The target is 4-hydroxybenzoyl-CoA thioesterase from Mycobacterium, with the sequence: MHYEYAVSPDWLTTTSRPHPLRCALSVYPLVETKEARYGDMDVNGHLNHLALEALHEDARARINEQYVPGTYDPTNRALRLVTSQNVVHFLAEAFWPATIKVGIGIGGVGRSSVVVSSGLFLNDRCLSVCDMTLVLVGDMGPLAFPDYNRELMRKLLLRLR

The starting design is a 63-residue minibinder: MRLDGFKLESVKTEINKDGYRVTTYRYKNAKGQRLVIIVEIDPKGKDPYVSVIVFVYPDYAPD

Backbone model:
Amino acid sequence: MHYEYAVSPDWLTTTSRPHPLRCALSVYPLVETKEARYGDMDVNGHLNHLALEALHEDARARINEQYVPGTYDPTNRALRLVTSQNVVHFLAEAFWPATIKVGIGIGGVGRSSVVVSSGLFLNDRCLSVCDMTLVLVGDMGPLAFPDYNRELMRKLLLRLR
Amino acid sequence: MRLDGFKLESVKTEINKDGYRVTTYRYKNAKGQRLVIIVEIDPKGKDPYVSVIVFVYPDYAPD
Repeated sequence: MHYEYAVSPDWLTTTSRPHPLRCALSVYPLVETKEARYGDMDVNGHLNHLALEALHEDARARINEQYVPGTYDPTNRALRLVTSQNVVHFLAEAFWPATIKVGIGIGGVGRSSVVVSSGLFLNDRCLSVCDMTLVLVGDMGPLAFPDYNRELMRKLLLRLR
Repeated sequence: MRLDGFKLESVKTEINKDGYRVTTYRYKNAKGQRLVIIVEIDPKGKDPYVSVIVFVYPDYAPD
């Protein structure tokens, strides 16, 4: 096995309902607070799924910069993170106004891959969870993460108590 | 994510062992990327379960 997980592969989202422990804000090492916007409502008054995905995406960009510094610098093209797979579950509806907490961390670390794991919360209710698998790519294709970056990822693993 | 360029390949609806109506939509685009949308309607629940999966492979499978 070339993977290091916070718990086990069963924590990562798939085509099934997510593991219940992923739906607790306390497992995420980083937490941000965002206010829902009125313009994020669909015609039925619910936060639309595109707005929820955007919250996952923004948190992911911020954590990606932490474990691969400079990844979004357009002048630094030596190493890139490219998407292999993205899985999003939409578990509950929310209405404006809403103060949403966004939890994010690392769910798994492979040789050349990393799983970035996030959850969206309103009070104690989990609205959505997301796992994006990213691959480190250089000029000759996938590359193993350097030890420096792997240590940064380990500090950001999902917390298990 | 927009569905631009994704073509529907199949739609399957079935009743699962718990009595829920589950519809799976499978799409593919010209690049070979796959999108799977699963909608599960709980006969007692109000909110359907939705999963969105985008496989961006053929070049970069995780290891």

The site centres on a target strand running through T83 to F90. The binder lays its fourth strand alongside, with V50, V52 and V54 making backbone hydrogen bonds to target F90, V88 and N86. From its third strand, I38 and E40 reach a target loop at T15 and R17. Its tail rests Y60 on a hydrophobic patch of target V82, V135, V137 and P142, and ends with D63 against target R111 and S112.

All structures and effects on binding here are computed, and however reasonable they look, none has been measured.

## Variant 1: V56L/D63N

With V56L/D63N, the modelled interaction is essentially unchanged, and the starting design remains the incumbent. Binder position 56 gives up its packing on target T83. The neutral N63 loses the salt bridge to target R111 but hydrogen-bonds through its backbone to R111 and S113, which may compensate.

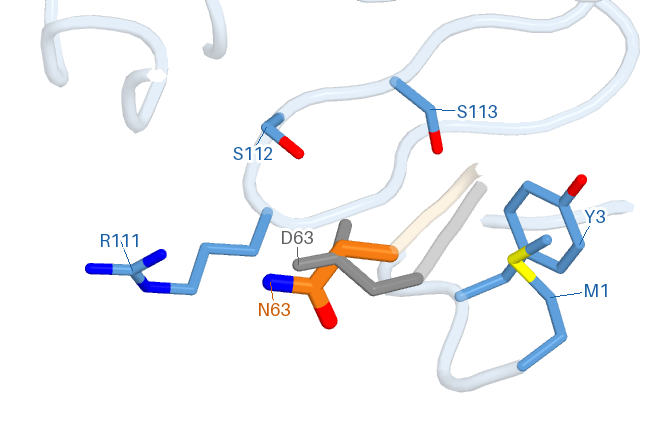
D63N near target R111, S112 and S113, with the old side chain gray, the new one orange and target residues blue. Each close-up shows one of several predicted models, with close polar atoms joined by dashes; the text follows the consensus of the predictions, so the two can differ.

## Variant 2: V50E/D63N

V50E/D63N weakens the modelled interaction, and the binder cannot be placed reliably. Since D63N was tolerated before, suspicion falls on V50E, which puts a charge where valine lay against the ring of target F90.

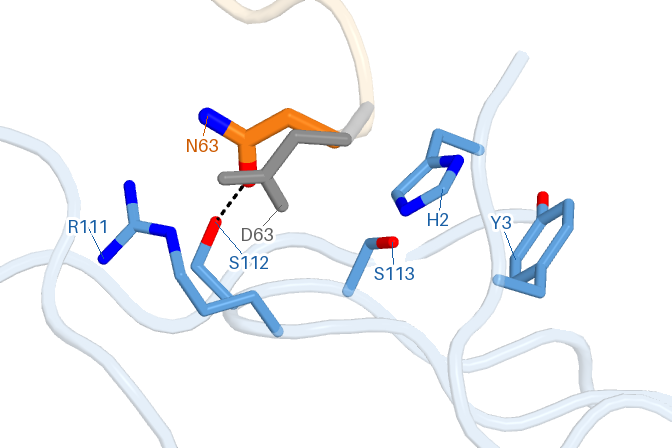
D63N with target H2, Y3 and R111 to S113.

## Variant 3: P48L/Y60Q/P62R/D63T

The modelled interaction gets weaker with P48L/Y60Q/P62R/D63T, and no dependable pose emerges. Binder P48 had no steady contact, whereas the tail substitutions remove the ring on the hydrophobic patch, the proline on target T133 and the side-chain charge facing target R111. Any of these could matter.

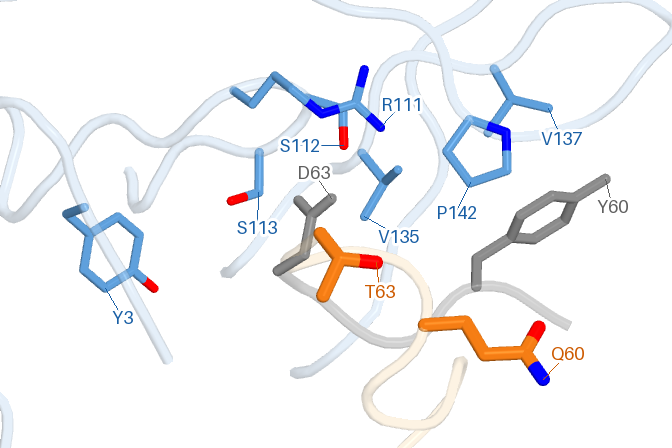
D63T and Y60Q with target R111, S112, V135, V137 and P142.

## Variant 4: Y49S/S51T/V52K/V56N

Y49S/S51T/V52K/V56N makes the modelled interaction stronger and becomes the incumbent. The strand pairing slips by one residue, so binder T51, I53 and F55 now partner target F90, V88 and N86. T51 also packs against target H49, and N56 hydrogen-bonds to target Q85.

K52 lies along target V87 and H89 and hydrogen-bonds to the backbone of T14 and T15, a job suited to a long aliphatic chain with a polar tip. Binder position 49 loses most of its contact, and I38 leaves target T15. The new register plausibly outweighs those losses, though no single substitution can take the credit.

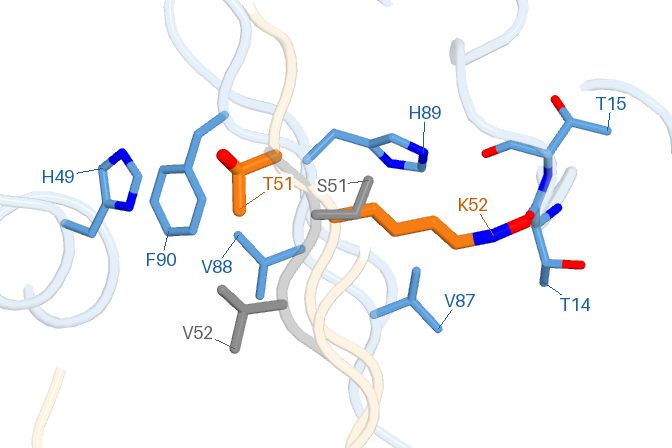
V52K and S51T with target T14, T15, H49 and V87 to F90, the old binder laid onto the new pose.

## Variant 5: E40N/K52L

E40N/K52L gives a much weaker modelled interaction. Binder N40 loses the hydrogen bond that E40 made to target S16, and leucine has no polar tip to offer the target's T14–T15 backbone. The pose shifts, with binder V50 and L52 pairing with target F90 and V88 as at the start. This suggests that lysine helps hold the newer register.

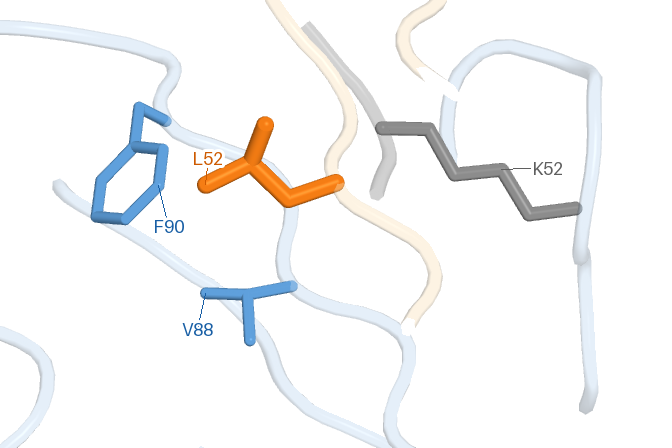
K52L with target V88 and F90, the old binder laid onto the new pose.

## Variant 6: A61L/D63N

After A61L/D63N, the modelled interaction is weaker. Binder position 61 only grazes the target either way, but N63 loses the whole attachment to target R111 and S112. That release is the likelier cause, since N63 kept hold of this loop in variant 1, where it was tolerated.

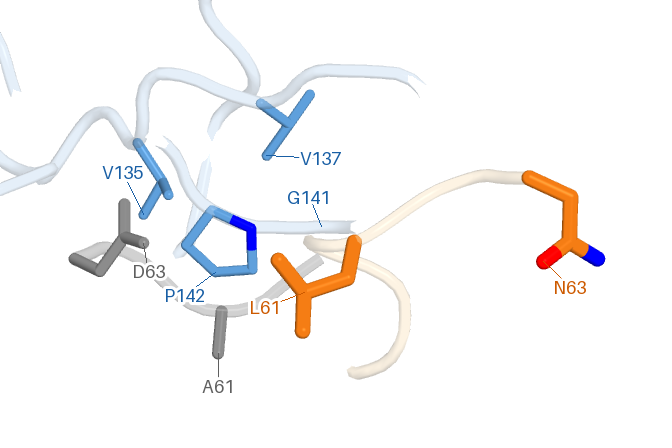
D63N and A61L with target V135, V137 and P142, the old binder laid onto the new pose.

## Variant 7: V50I/I53M/V54F/Y60W

V50I/I53M/V54F/Y60W weakens the modelled interaction sharply. Binder I50 and M53 preserve their predecessors' contacts. F54 reaches target T14 and T15 while binder K52 loses T14 and V87, as though the ring crowds the lysine out. In the tail, W60 no longer packs against target V135. Either larger ring could be a poor fit.

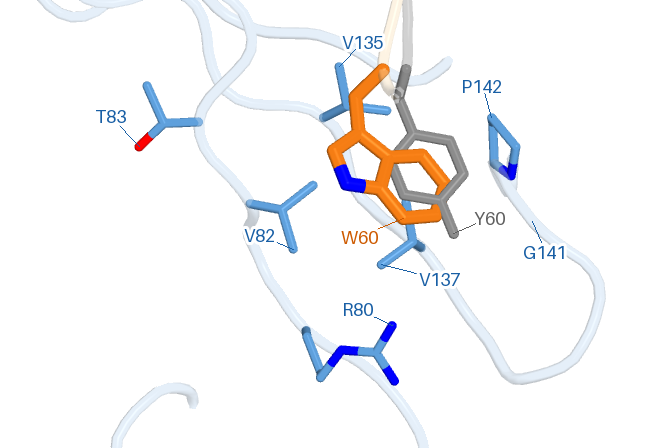
Y60W among target V82, V135, V137 and P142.

## Variant 8: K52V/N56L

A weaker modelled interaction follows K52V/N56L. Binder L56 trades the hydrogen bond to target Q85 for packing on T83 and a backbone bond to S84. V52 and V50 return to their original partners, target V88 and F90. As in variant 5, an aliphatic residue at 52 goes with the old register.

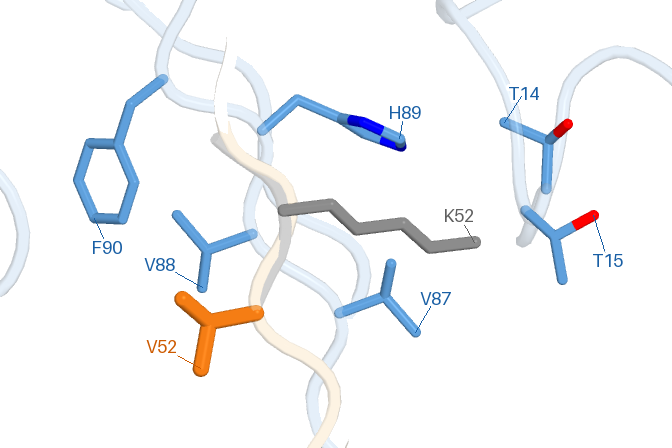
K52V with target T14, T15 and V87 to F90.

## Variant 9: F55I/Y57N

F55I/Y57N leaves the modelled interaction about where it was and is not kept. Both binder positions retain their backbone bonds, to target N86 and S84 respectively, which may be why the rings are dispensable here. N57 replaces packing on target T83 with a hydrogen bond to its backbone.

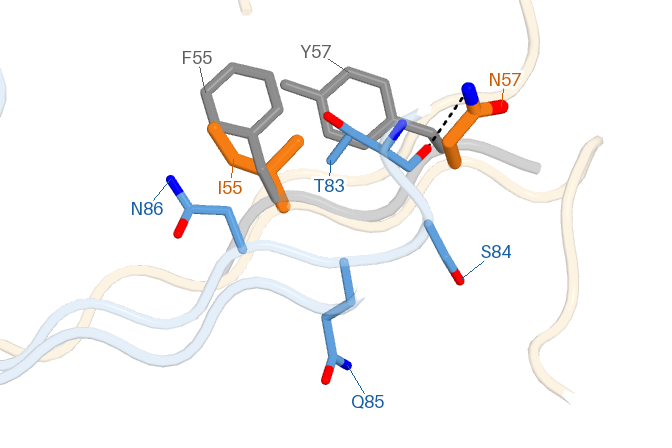
Y57N and F55I along target T83 to N86.

## Variant 10: D18E/Y57N

The modelled interaction gets stronger with D18E/Y57N, and both substitutions are carried forward. Binder N57 keeps the backbone bond to target S84 but loses tyrosine's packing, while F55 settles onto target T83 and N56 onto Q85. Position 18, in a binder loop, has no steady target contact before or after. With packing also lost elsewhere, the contacts do not clearly explain the gain.

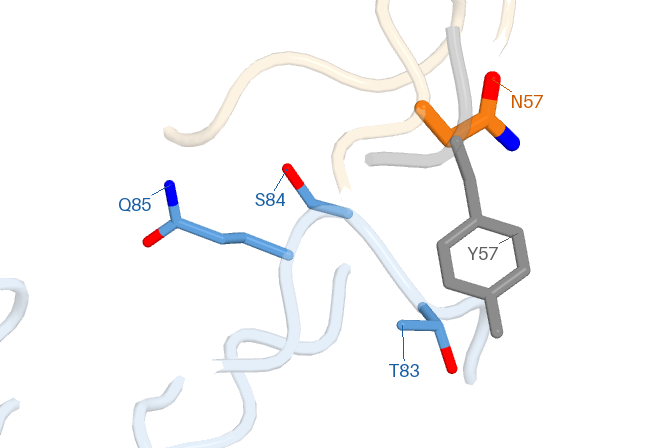
Y57N beside target T83, S84 and Q85.

## Variant 11: Y20Q/K52E/Y60F/P62D

With Y20Q/K52E/Y60F/P62D, the modelled interaction becomes far weaker and the pose is uncertain. Binder Y20 only brushed target R17. The other substitutions reverse the charge near target H89, remove the hydroxyl at the hydrophobic patch and put an acid where proline met target T133. Their effects cannot be separated.

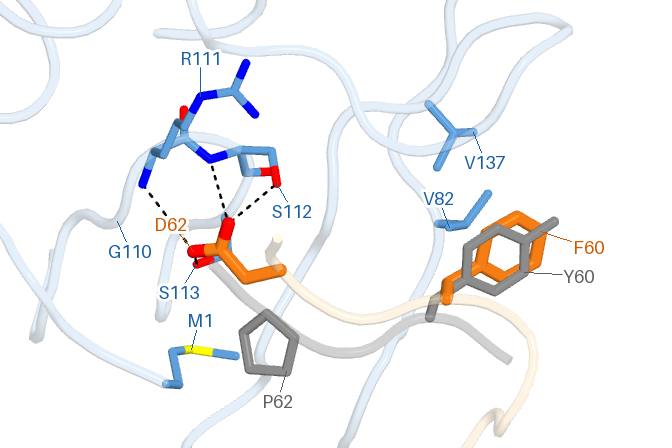
P62D and Y60F with target M1, V82, R111, S112 and V137.

## Variant 12: E40D/A61T

E40D/A61T makes no appreciable difference to the modelled interaction, so the incumbent stays. The shorter acid at binder position 40 still forms a salt bridge with target R17, and T61, like alanine, only skims target S84 and V135.

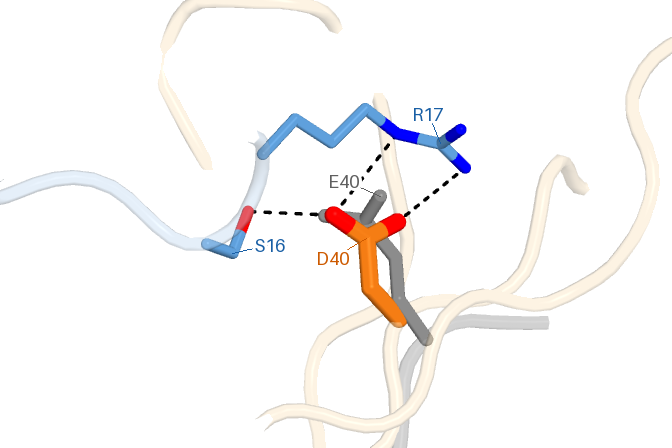
E40D beside target S16 and R17.

## Variant 13: A61L/D63S

The modelled interaction holds steady with A61L/D63S, which is not adopted. Binder L61 stays peripheral. S63 loses the salt bridge but remains hydrogen-bonded to target R111, S112 and S113, largely through its backbone. Set beside variant 6, this suggests that staying attached to the loop matters more than the side-chain charge.

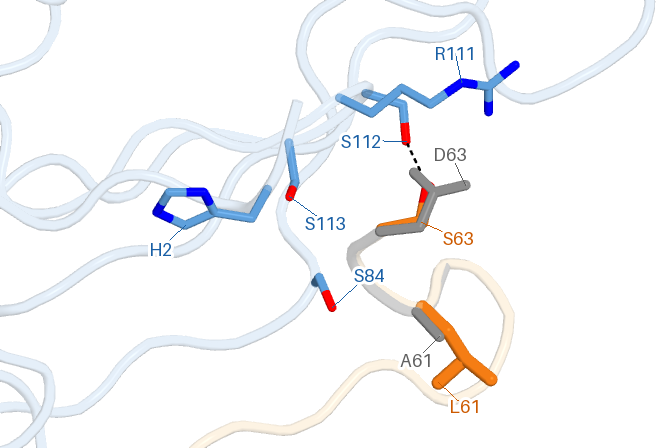
D63S and A61L with target S84 and R111 to S113.

## Variant 14: I53M/Y60H

I53M/Y60H leaves the modelled interaction much weaker. The smaller, more polar H60 comes off the target's hydrophobic patch and loses its backbone hydrogen bond to S84. The pose shifts, and binder M53 abandons its pairing with target V88 to lie against T15 and V87. Methionine kept that pairing in variant 7, so losing Y60 may be the trigger, though neither substitution is tested alone.

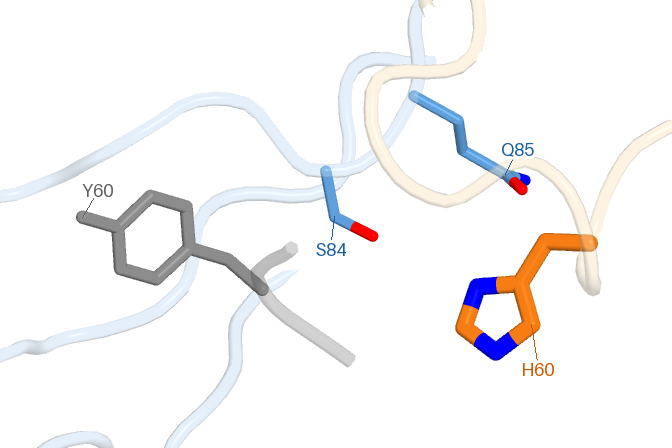
Y60H near target S84 and Q85, the old binder laid onto the new pose.

## Variant 15: K52E/I53A/F55Y/N56E

K52E/I53A/F55Y/N56E yields a modelled interaction on a par with the incumbent's, and is not retained. Binder A53 loses packing on target F90 and Y55 adds some on N86, but both keep their backbone pairing. E56 still hydrogen-bonds to target Q85.

E52 lies against target V87 and H89, much as lysine did, and hydrogen-bonds to H89 and the S16 backbone. Length and a polar tip therefore seem to count for more here than the sign of the charge.

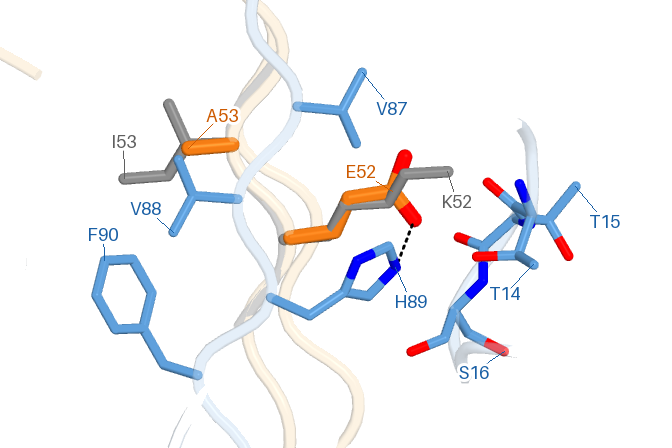
K52E and I53A with target T15, S16 and V87 to F90.

## Variant 16: P48L/K52Y/A61R/D63T

The modelled interaction weakens greatly under P48L/K52Y/A61R/D63T, leaving no trustworthy pose to inspect. Binder P48 and A61 were marginal, whereas K52 lay across the target strand and D63 held target R111 and S112. Replacing those two is a plausible cause, although arginine at 61 might also be repelled by R111.

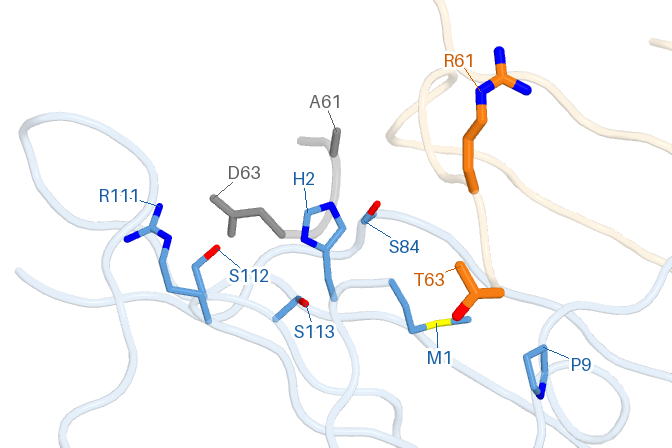
D63T and A61R with target S84 and R111 to S113, the variant laid onto the earlier design's pose.

## Variant 17: V50Y/A61L

V50Y/A61L strengthens the modelled interaction and takes over as the incumbent. Binder Y50 keeps valine's packing against target R17 and L91, and its longer, hydroxyl-bearing side chain adds both packing and a hydrogen bond to H89. Elsewhere, the backbone of binder M1 bonds to target E53, and binder N57 packs against target S84. L61 still makes only glancing contact, so tyrosine is the likelier contributor.

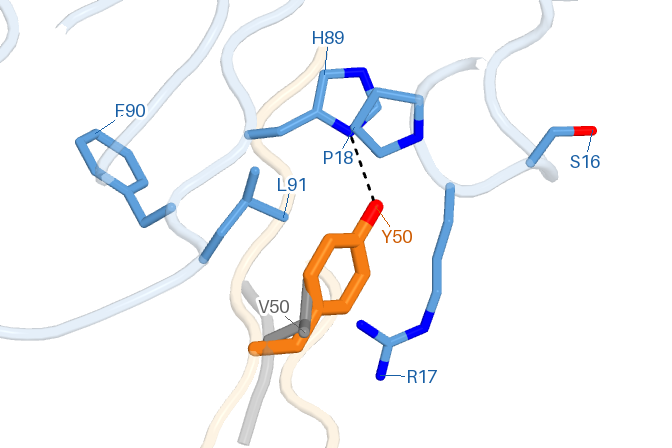
V50Y among target R17, H89 and L91.

## Variant 18: Y50M/K52Y

With Y50M/K52Y, the modelled interaction gets weaker. Binder M50 keeps target R17 and L91 but loses both the packing and the hydrogen bond to H89. Y52 stays on target H89 and reaches T15 and S16, but leaves V87. The result fits a useful role for tyrosine at 50, though either substitution could be responsible.

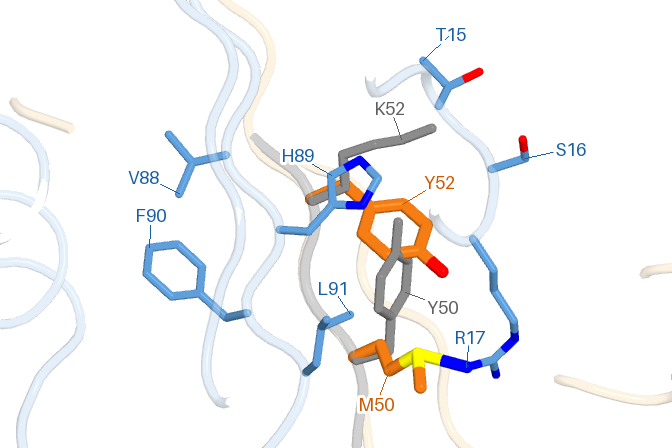
K52Y and Y50M with target T15, S16, R17, H89 and L91.

## What the predictions favor

The best design is variant 17, whose modelled interaction is far stronger than the starting design's and whose interface is confidently predicted. It carries D18E/Y49S/V50Y/S51T/V52K/V56N/Y57N/A61L.

Its sequence is: MRLDGFKLESVKTEINKEGYRVTTYRYKNAKGQRLVIIVEIDPKGKDPSYTKIVFNNPDYLPD

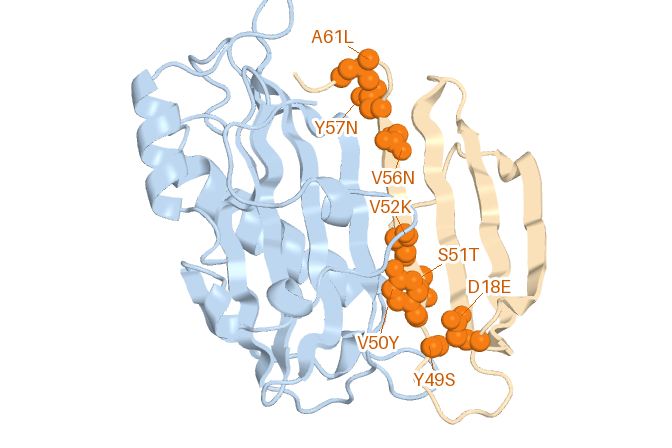
The whole final complex, with the target pale blue, the binder pale orange and side chains that differ from the start as orange spheres.

The predictions favor a binder strand whose positions 51, 53, 55 and 57 pair with target F90, V88, N86 and S84. These are backbone bonds, and the side chains at 53, 55 and 57 have some latitude. Between them, the preference appears to be for tyrosine at 50 to reach target H89, a long, polar-tipped residue at 52 across V87 and H89, a compact valine at 54, and a hydrogen-bonding partner for target Q85 at 56.

Around the strand, the favored designs keep an acid at binder position 40 near target R17, tyrosine at 60 on target V82, V135 and V137, and aspartate or serine at 63 attached to the target's R111 loop.

Because substitutions always come in groups, the cautions are inferences. Every variant replacing Y60 has weaker predicted binding, even with another aromatic residue there, as does every variant with tyrosine at 52 or threonine at 63. The predictions also argue against an acid at 50, a bulky ring at 54, and valine or leucine at 52, which accompany a return to the original strand register.